User: The target is a bacterial CoA-binding domain-containing protein: MNVSDSEIKSLLQSYKSITVYGLSHDPSKPSHYVPVFIREKGWNVLGTYPKEHNVGSFPIFKNLNEIPKEDRKFIDVFRSSDKIPEVVDEIIALGGTEVLWLQLGISHPEAEKKAEDAGIKVVSNRCLIIEYNRFF

The starting binder is a nanobody: QVQLQESGGGLVQAGGSLRLSCAASGTTSSIPLEGWYRQAPGKERELVAGIFRDGRTFYADSVKSRFTISRDNAKNTVYLQMNSLKPEDTAVYYCAALLAGESVKFYWGQGTQVTVSS

Predicted structure:
């Protein structure tokens, strides 16, 4: 629940790849401009989106299982809170995820606990841009 | 290109109020994310409050219910109303704005000092 500043800073320094669950083609949305921001910091950014791919600057996959394990250790989620249980079930079933980041306005305490019990570090209701600008 | 100018800082006694303003110039497009950060000497910079283009707001836990962020789009100005001020609110307050396009740029103001005396 309460991830410390030092833990968040450490997470942002420990990974070089991130998978964005729900990456949007609309540049006006956080689900687009957050991934752009992180890529400009030198990260390898991939995405999943259930419909056909139309974001030419990002590798977008229909399903999470199409992304290599080493590129989906850190998953950043832009899905409504009511969809988080199914996202958590999916990442647990696939294995290999180390960090689950739920963006600002997104939280689901029961699903978050399930992910934590499975050994996944969970950050919820936080914006990656905001946390990055706090420390770097 | 984009410039942010803070105003409204100063010295105030605990329990008092201040209103900070941040005027943006150098752009005609709406700004997708604006906010306030603060930094006290020897401490990490911390978020205070933010506001999205669609009007959604968010706050640090330490200021929730005491501070209110708002925006006047006609003036390209963001405000931070700070009520029930405490000595631990003492810091330099920075306005920040994110512009999104093919590239994402984050702009900072020069900062305005807020000092809360006990």
């Amino acid at each position: 629940m309460n991830v410390s500043d030092s833990e968040i800073k450490s997470l942002l320094q420990s990974y070089k790849s991130i998978t964005v669950y729900g990456l949007s083609h609309d540049p006006s949305k956080p689900s687009h401009y957050v991934p752009v921001f992180i890529r400009e910091k030198g990260w390898n950014v991939l995405g999943t989106y259930p419909k056909e791919h139309n974001v030419g600057s990002f590798p977008i996959f229909k399903n999470l299982n199409e992304i290599p394990k080493e590129d989906r250790k850190f998953i950043d989620v832009f899905r409504s809170s009511d969809k988080i249980p199914e996202v958590v079930d999916e990442i647990i079933a696939l294995g290999g995820t180390e960090v689950l980041w739920l963006q600002l306005g997104i939280s689901h305490p029961e699903a978050e606990k399930k992910a934590e019990d499975a050994g996944i570090k969970v950050v919820s209701n936080r914006c990656l841009i905001i946390e990055y600008n706090r420390f770097f | 290109q984009v410039q942010l100018q803070e105003s409204g800082g100063g010295l105030v006694q605990a329990g008092g109020s201040l209103r900070l303003s941040c005027a943006a110039s150098g752009t005609t497009s709406s700004i997708p994310l604006e906010g306030w950060y603060r930094q006290a000497p020897g401490k990490e910079r911390e978020l205070v409050a933010g506001i999205f283009r669609d009007g959604r707001t968010f706050y640090a836990d330490s200021v929730k219910s005491r501070f209110t962020i708002s925006r006047d789009n006609a003036k390209n100005t963001v405000y931070l109303q700070m009520n029930s001020l405490k000595p631990e609110d003492t810091a330099v307050y920075y306005c920040a704005a994110l512009l999104a396009g093919e590239s994402v740029k984050f702009y900072w103001g020069q900062g305005t000092q807020v000092t809360v005396s006990s």

Where do they meet?

Expert: Mostly along target helices carrying Tyr33, Val36, Phe37 and Glu40, and Ile129, Ile130, Asn133 and Arg134, plus a loop bearing Leu104. The binder's CDR loops cover the hydrophobic residues, while its framework lies against target Ile130 and Asn133 to Phe135. Numbering is sequential along each chain, not by an antibody scheme. All structures and outcomes here are computed predictions, untested by experiment.

User: What does P32D/S103G/V104Y do? Binder Pro32 touches target Tyr33, Ser103 grazes Glu40, and Val104 contacts Tyr33, Val36 and Phe37 while its backbone hydrogen-bonds to Glu40.

Expert: This candidate is predicted to impair binding, so the starting design remains the parent sequence. No reliable pose emerges. Tyrosine may be too large for the valine's hydrophobic patch, but any of the three substitutions could be responsible.

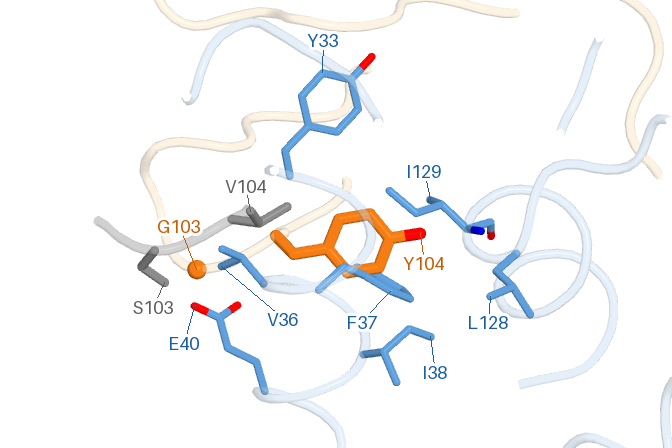
V104Y and S103G overlaid on the earlier pose near target Tyr33, Val36, Phe37 and Glu40, with old side chains gray, new ones orange and target residues blue. In every panel, a dashed line is a polar contact in that particular model; the text follows the consensus of the predictions, so the two can differ.

User: And F58L? In CDR2, Phe58 rests on target Leu104 and Ile130.

Expert: It is predicted to improve binding greatly and becomes the parent sequence. Leu58 keeps only the Leu104 contact, but binder Leu33 now packs against target Ile130, and binder Tyr37 hydrogen-bonds to that residue's backbone. The smaller side chain probably lets its neighbours settle against the helix.

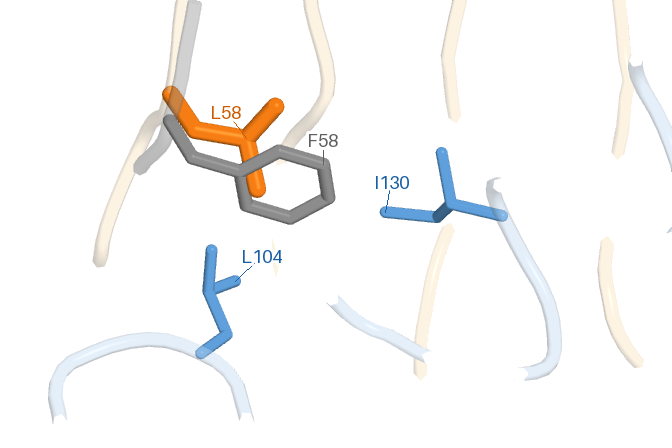
F58L beside target Leu104 and Ile130.

User: What about F106Y in CDR3, where Phe106 lies against target Ile129 and Asn133?

Expert: The prediction is impaired binding, so phenylalanine stays. Tyr106 keeps both contacts, but binder Tyr37 loses its hydrogen bond to target Ile130. The added hydroxyl may nudge the binder out of position.

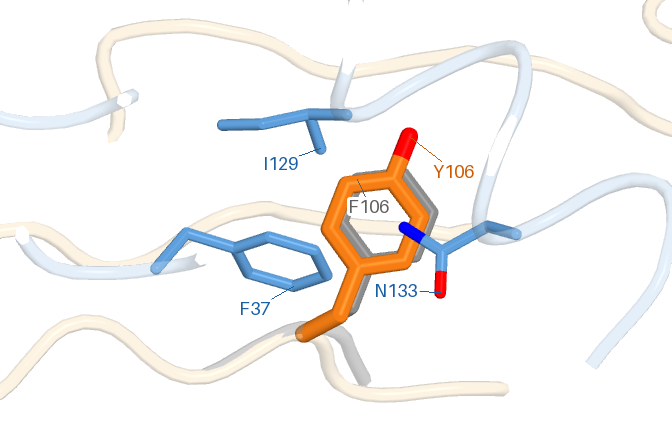
F106Y beside target Phe37, Ile129 and Asn133.

User: How does L33W/L58F/F106M fare? Binder Leu33 touches target Ile130, Leu58 touches Leu104, and Phe106 touches Ile129 and Asn133.

Expert: It is predicted to impair binding severely and is dropped. The binder has no dependable placement. Restoring Phe58 reverses a favourable change, and tryptophan may crowd the same area, though the effects cannot be separated.

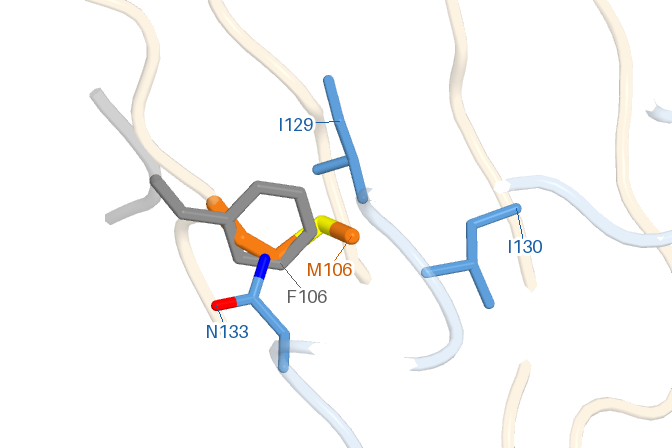
F106M beside target Ile129, Ile130 and Asn133.

User: And P32Y/F52W/L98I? Binder Pro32 meets target Tyr33, Phe52 meets Leu104, and Leu98 spans Tyr33 and Ile129.

Expert: Binding is predicted to be greatly impaired, and the parent sequence stands. There is no trustworthy pose to inspect. Two larger rings and an altered branch point could plausibly disrupt close packing.

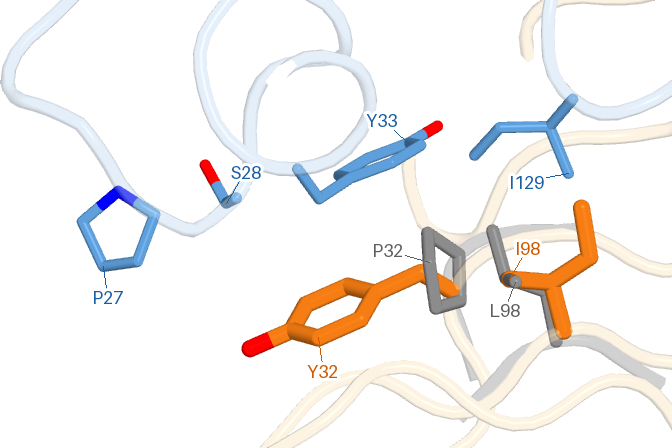
L98I and P32Y near target Pro27, Tyr33 and Ile129.

User: What of F52H/L58M/V104S? Binder Phe52 and Leu58 share target Leu104, while binder Val104 covers target Tyr33, Val36 and Phe37 and bonds to Glu40.

Expert: The set is predicted to impair binding sharply and is not kept. Its contacts are uncertain, but histidine and serine would bring polar groups to hydrophobic surfaces, a likely cost.

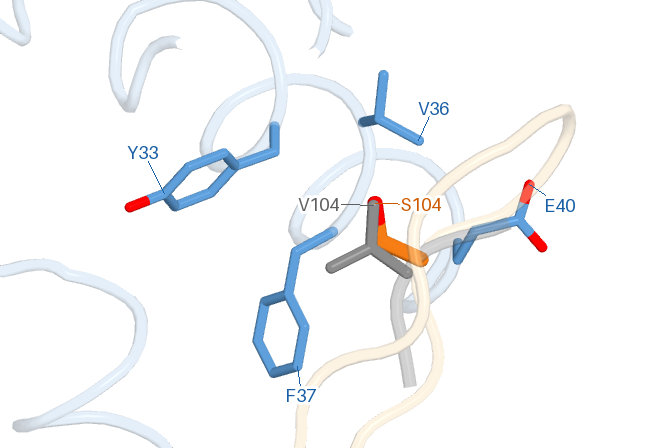
V104S beside target Tyr33, Val36, Phe37 and Glu40.

User: And R53I/A100Y/S103I? Binder Ala100 rests on target Tyr33; Arg53 only brushes Ser28, and Ser103 brushes Val36 and Glu40.

Expert: This candidate is set aside, as it is predicted to impair binding heavily. No clear pose explains why. Adding hydrophobic bulk around the edge is apparently not enough in itself.

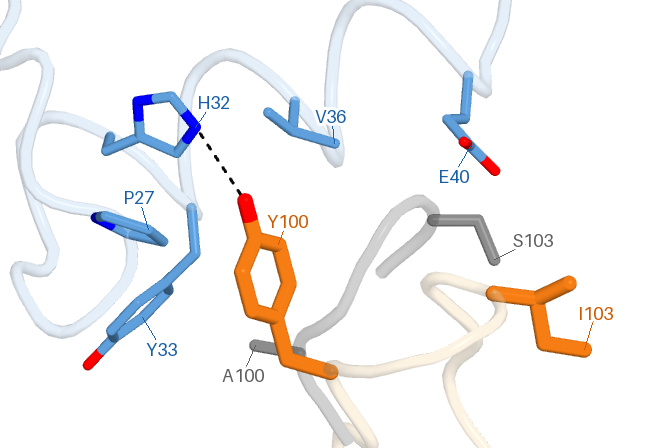
A100Y and S103I near target Tyr33, Val36 and Glu40.

User: What happens with L58P/E102D/S103I? Binder Leu58 contacts target Leu104, while Glu102 and Ser103 skim target Val36 and Glu40.

Expert: A large impairment of binding is predicted, so the parent sequence stays. Pro58 still reaches target Leu104, and Asp102 and Ile103 skim only Glu40. Binder Tyr37 loses its bond to target Ile130, and binder Arg45 its packing on Arg134. Proline might distort its strand and shift the framework, although it is not tested alone.

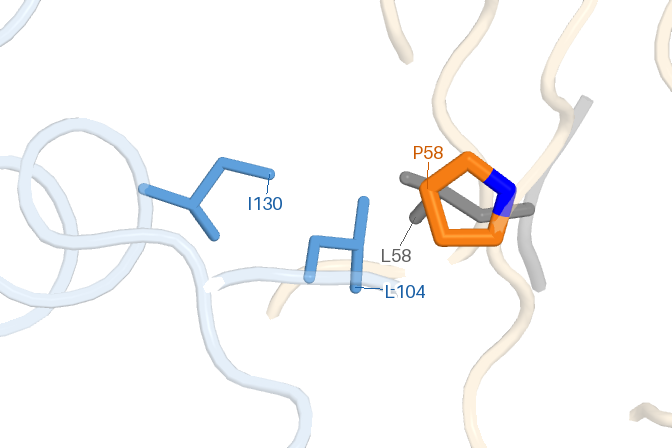
L58P beside target Leu104 and Ile130.

User: And E102V alone, given that light contact with target Val36 and Glu40?

Expert: Predicted binding is essentially unchanged, and Glu102 is retained. Valine touches the same residues just as lightly, and binder Ser103 gains a hydrogen bond to target Glu40 without evident benefit. Position 102 seems peripheral.

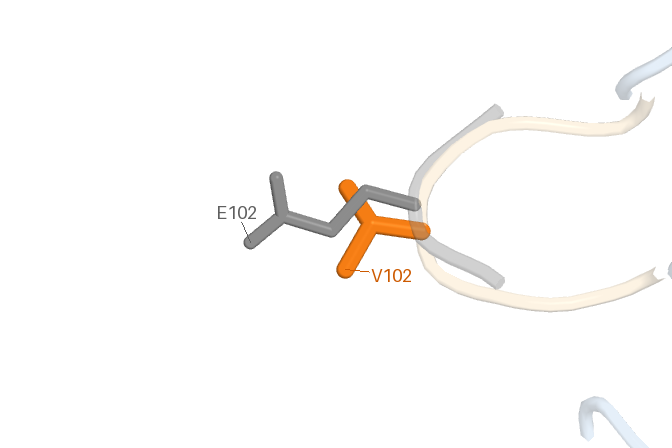
E102V, with no target residue close enough to draw.

User: How about L58G/E102G/S103N? Again, binder Leu58 sits on target Leu104, and the other two graze Val36 and Glu40.

Expert: These substitutions are predicted to impair binding greatly and are discarded. No convincing pose forms. Gly58 removes a packing side chain, and two glycines may make the binder too flexible.

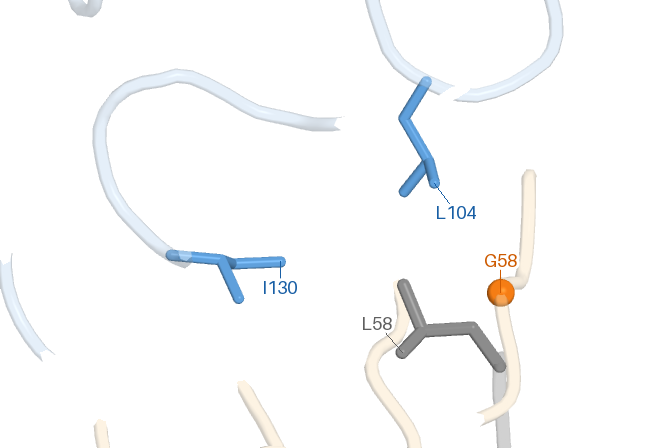
L58G beside target Leu104 and Ile130.

User: And F52M/L58M/L98I? Binder Phe52 and Leu58 contact target Leu104; Leu98 contacts target Tyr33 and Ile129.

Expert: Severely impaired binding is predicted, leaving the parent sequence in place. The pose is unresolved. All three replacements are hydrophobic, which suggests that shape matters too at one or more of these positions.

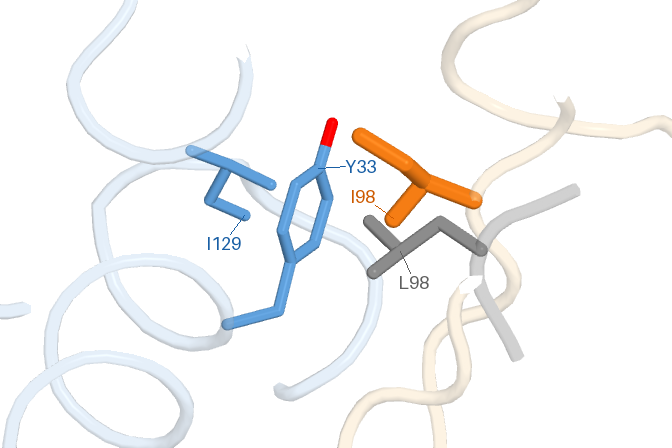
L98I beside target Tyr33 and Ile129.

User: What does L33Y/S103N/F106S do? Binder Leu33 touches target Ile130, Ser103 skims Val36 and Glu40, and Phe106 covers Ile129 and Asn133.

Expert: It is predicted to impair binding and is not adopted. The new tyrosine keeps target Ile130, Asn103 packs against Glu40, and Ser106 hydrogen-bonds to Asn133 but leaves Ile129. Binder Leu98 gains target Phe37. However, binder Tyr37 and Val104 lose their hydrogen bonds, and Ala100 leaves target Tyr33. The new contacts probably cannot repay those losses.

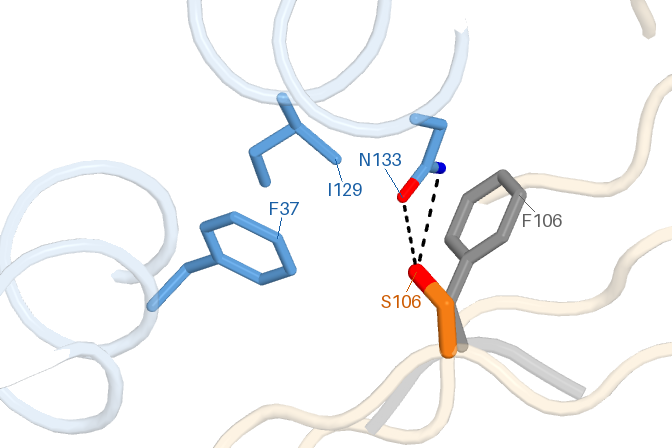
F106S beside target Phe37, Ile129 and Asn133.

User: And R53D? In CDR2, Arg53 hardly reaches target Ser28.

Expert: It is predicted to leave binding about the same, so Arg53 stays. Asp53 makes no lasting target contact, which may be why reversing the charge matters so little.

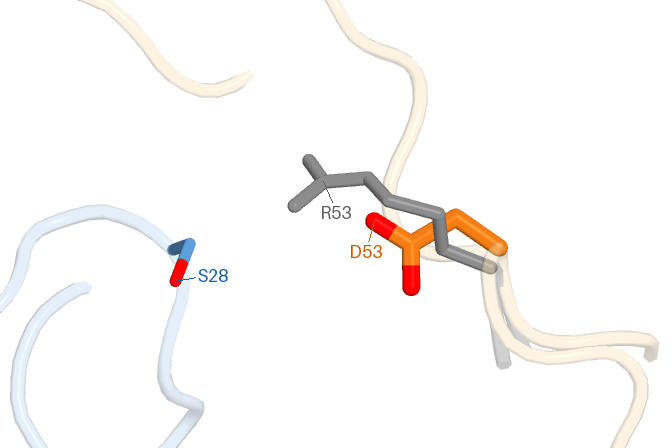
R53D near target Ser28.

User: What about P32L/R53Q/L58G? Binder Pro32 lies on target Tyr33, Arg53 brushes Ser28, and Leu58 lies on Leu104.

Expert: The combination is predicted to impair binding strongly and is dropped. It has no reliable pose. Both candidates with Gly58 fare badly, casting suspicion on the lost leucine, but neither isolates it.

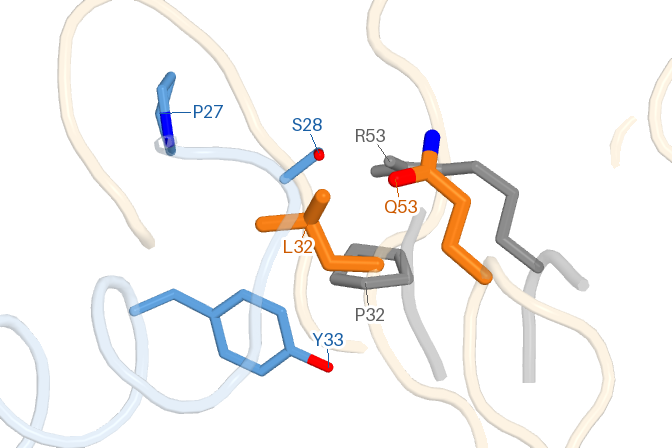
P32L and R53Q near target Pro27, Ser28 and Tyr33.

User: And P32V alone, at that CDR1 contact with target Tyr33?

Expert: This substitution is predicted to improve binding and joins F58L in the parent sequence. Val32 also packs against target Tyr33, so the contacts do not explain the gain. Its branched side chain may fit the ring better.

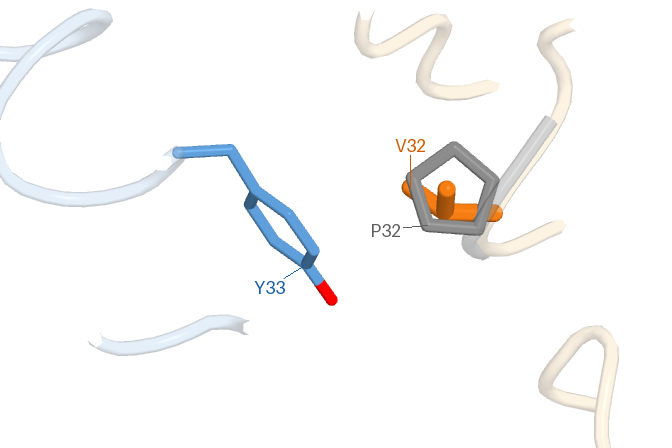
P32V beside target Tyr33.

User: What does V32A do to that valine's contact with target Tyr33?

Expert: Impaired binding is predicted, so Val32 stays. Alanine still touches the ring but presumably buries less of it.

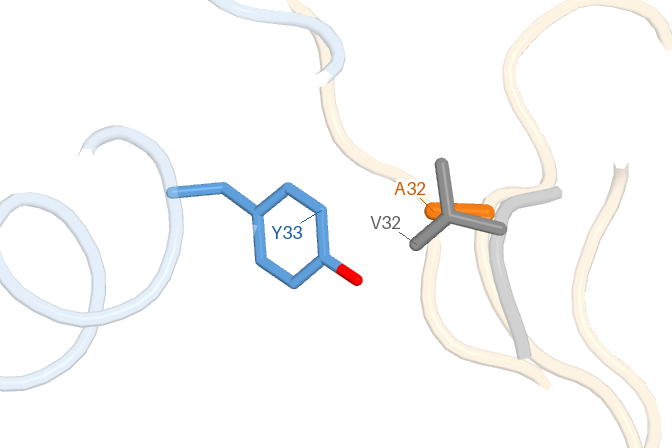
V32A beside target Tyr33.

User: And V32A/L33F/A100L? Binder Val32 and Ala100 both touch target Tyr33, and binder Leu33 touches Ile130.

Expert: Together they are predicted to improve binding, and all three enter the parent sequence. Ala32 has no steady contact, Phe33 packs against target Ile130, and Leu100 against target Tyr33. Binder Ser103 gains a hydrogen bond to Glu40. Since V32A alone is unfavourable, L33F, A100L or both probably compensate by covering more hydrophobic surface.

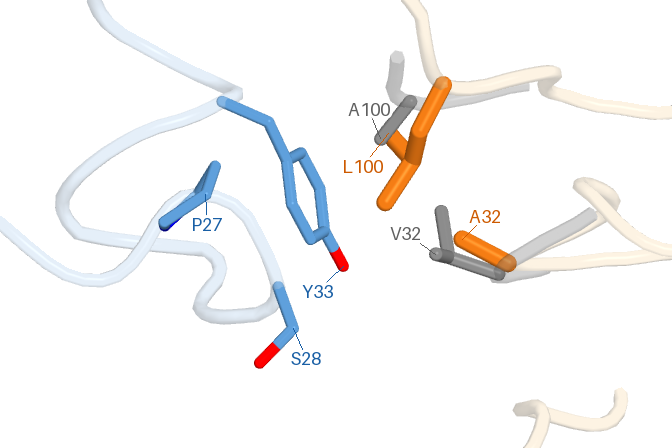
A100L and V32A near target Pro27, Ser28 and Tyr33.

User: How does E34M/R53S/T57I fare? Glu34 in CDR1 and Arg53 and Thr57 in CDR2 have no stable target contact in this parent sequence.

Expert: The candidate is predicted to improve binding and is carried forward. The new residues make no stable contact either, but binder Phe52 now reaches target Ile130, while Ser103 loses its bond to Glu40. The effect may be indirect, through loop shape, and no single substitution can be credited.

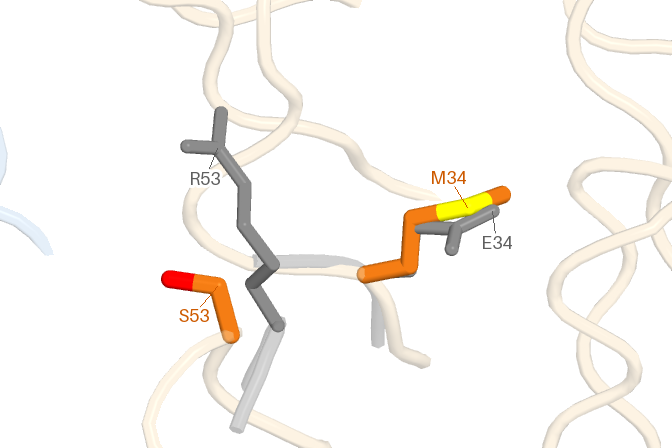
E34M and R53S, with no target residue close enough to draw.

User: Which design is best overall?

Expert: That latest candidate: QVQLQESGGGLVQAGGSLRLSCAASGTTSSIAFMGWYRQAPGKERELVAGIFSDGRILYADSVKSRFTISRDNAKNTVYLQMNSLKPEDTAVYYCAALLLGESVKFYWGQGTQVTVSS

Relative to the start it carries P32A/L33F/E34M/R53S/T57I/F58L/A100L, a set predicted to improve binding greatly, with a confidently modelled interface.

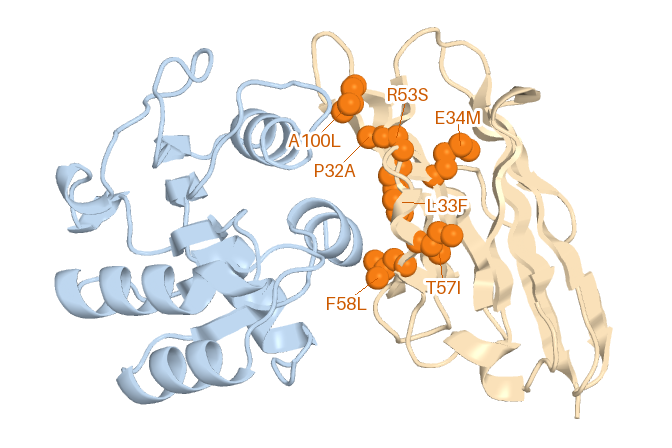
The final complex, with the target pale blue, the binder pale orange and side chains that differ from the start as orange spheres.

User: What does this target want from a binder?

Expert: The predictions favor closely fitted hydrophobic side chains on two patches. On one, binder Ala32, Leu98, Leu100 and Val104 surround target Tyr33, with Val104 also covering Val36 and Phe37. Valine beats alanine at binder position 32 when nothing else changes, but is untested alongside Phe33 and Leu100. On the other patch, binder Phe33, Leu47 and Phe52 cover target Ile130, Phe52 and Leu58 cover Leu104, and Phe106 lies on Ile129 and Asn133. Leucine suits position 58 far better than phenylalanine.

They also favor keeping the hydrogen bonds from binder Tyr37 and Arg45 to the backbone of target Ile130 and Asn133, and from the backbone of binder Val104 to Glu40. Binder positions 53 and 102 look more tolerant.

The predictions argue against tyrosine at binder position 106. Less certainly, because those changes come in groups, they also disfavor glycine or proline at 58, isoleucine at 98, serine at 106, and replacing Phe52 or Val104 with polar or bulkier residues.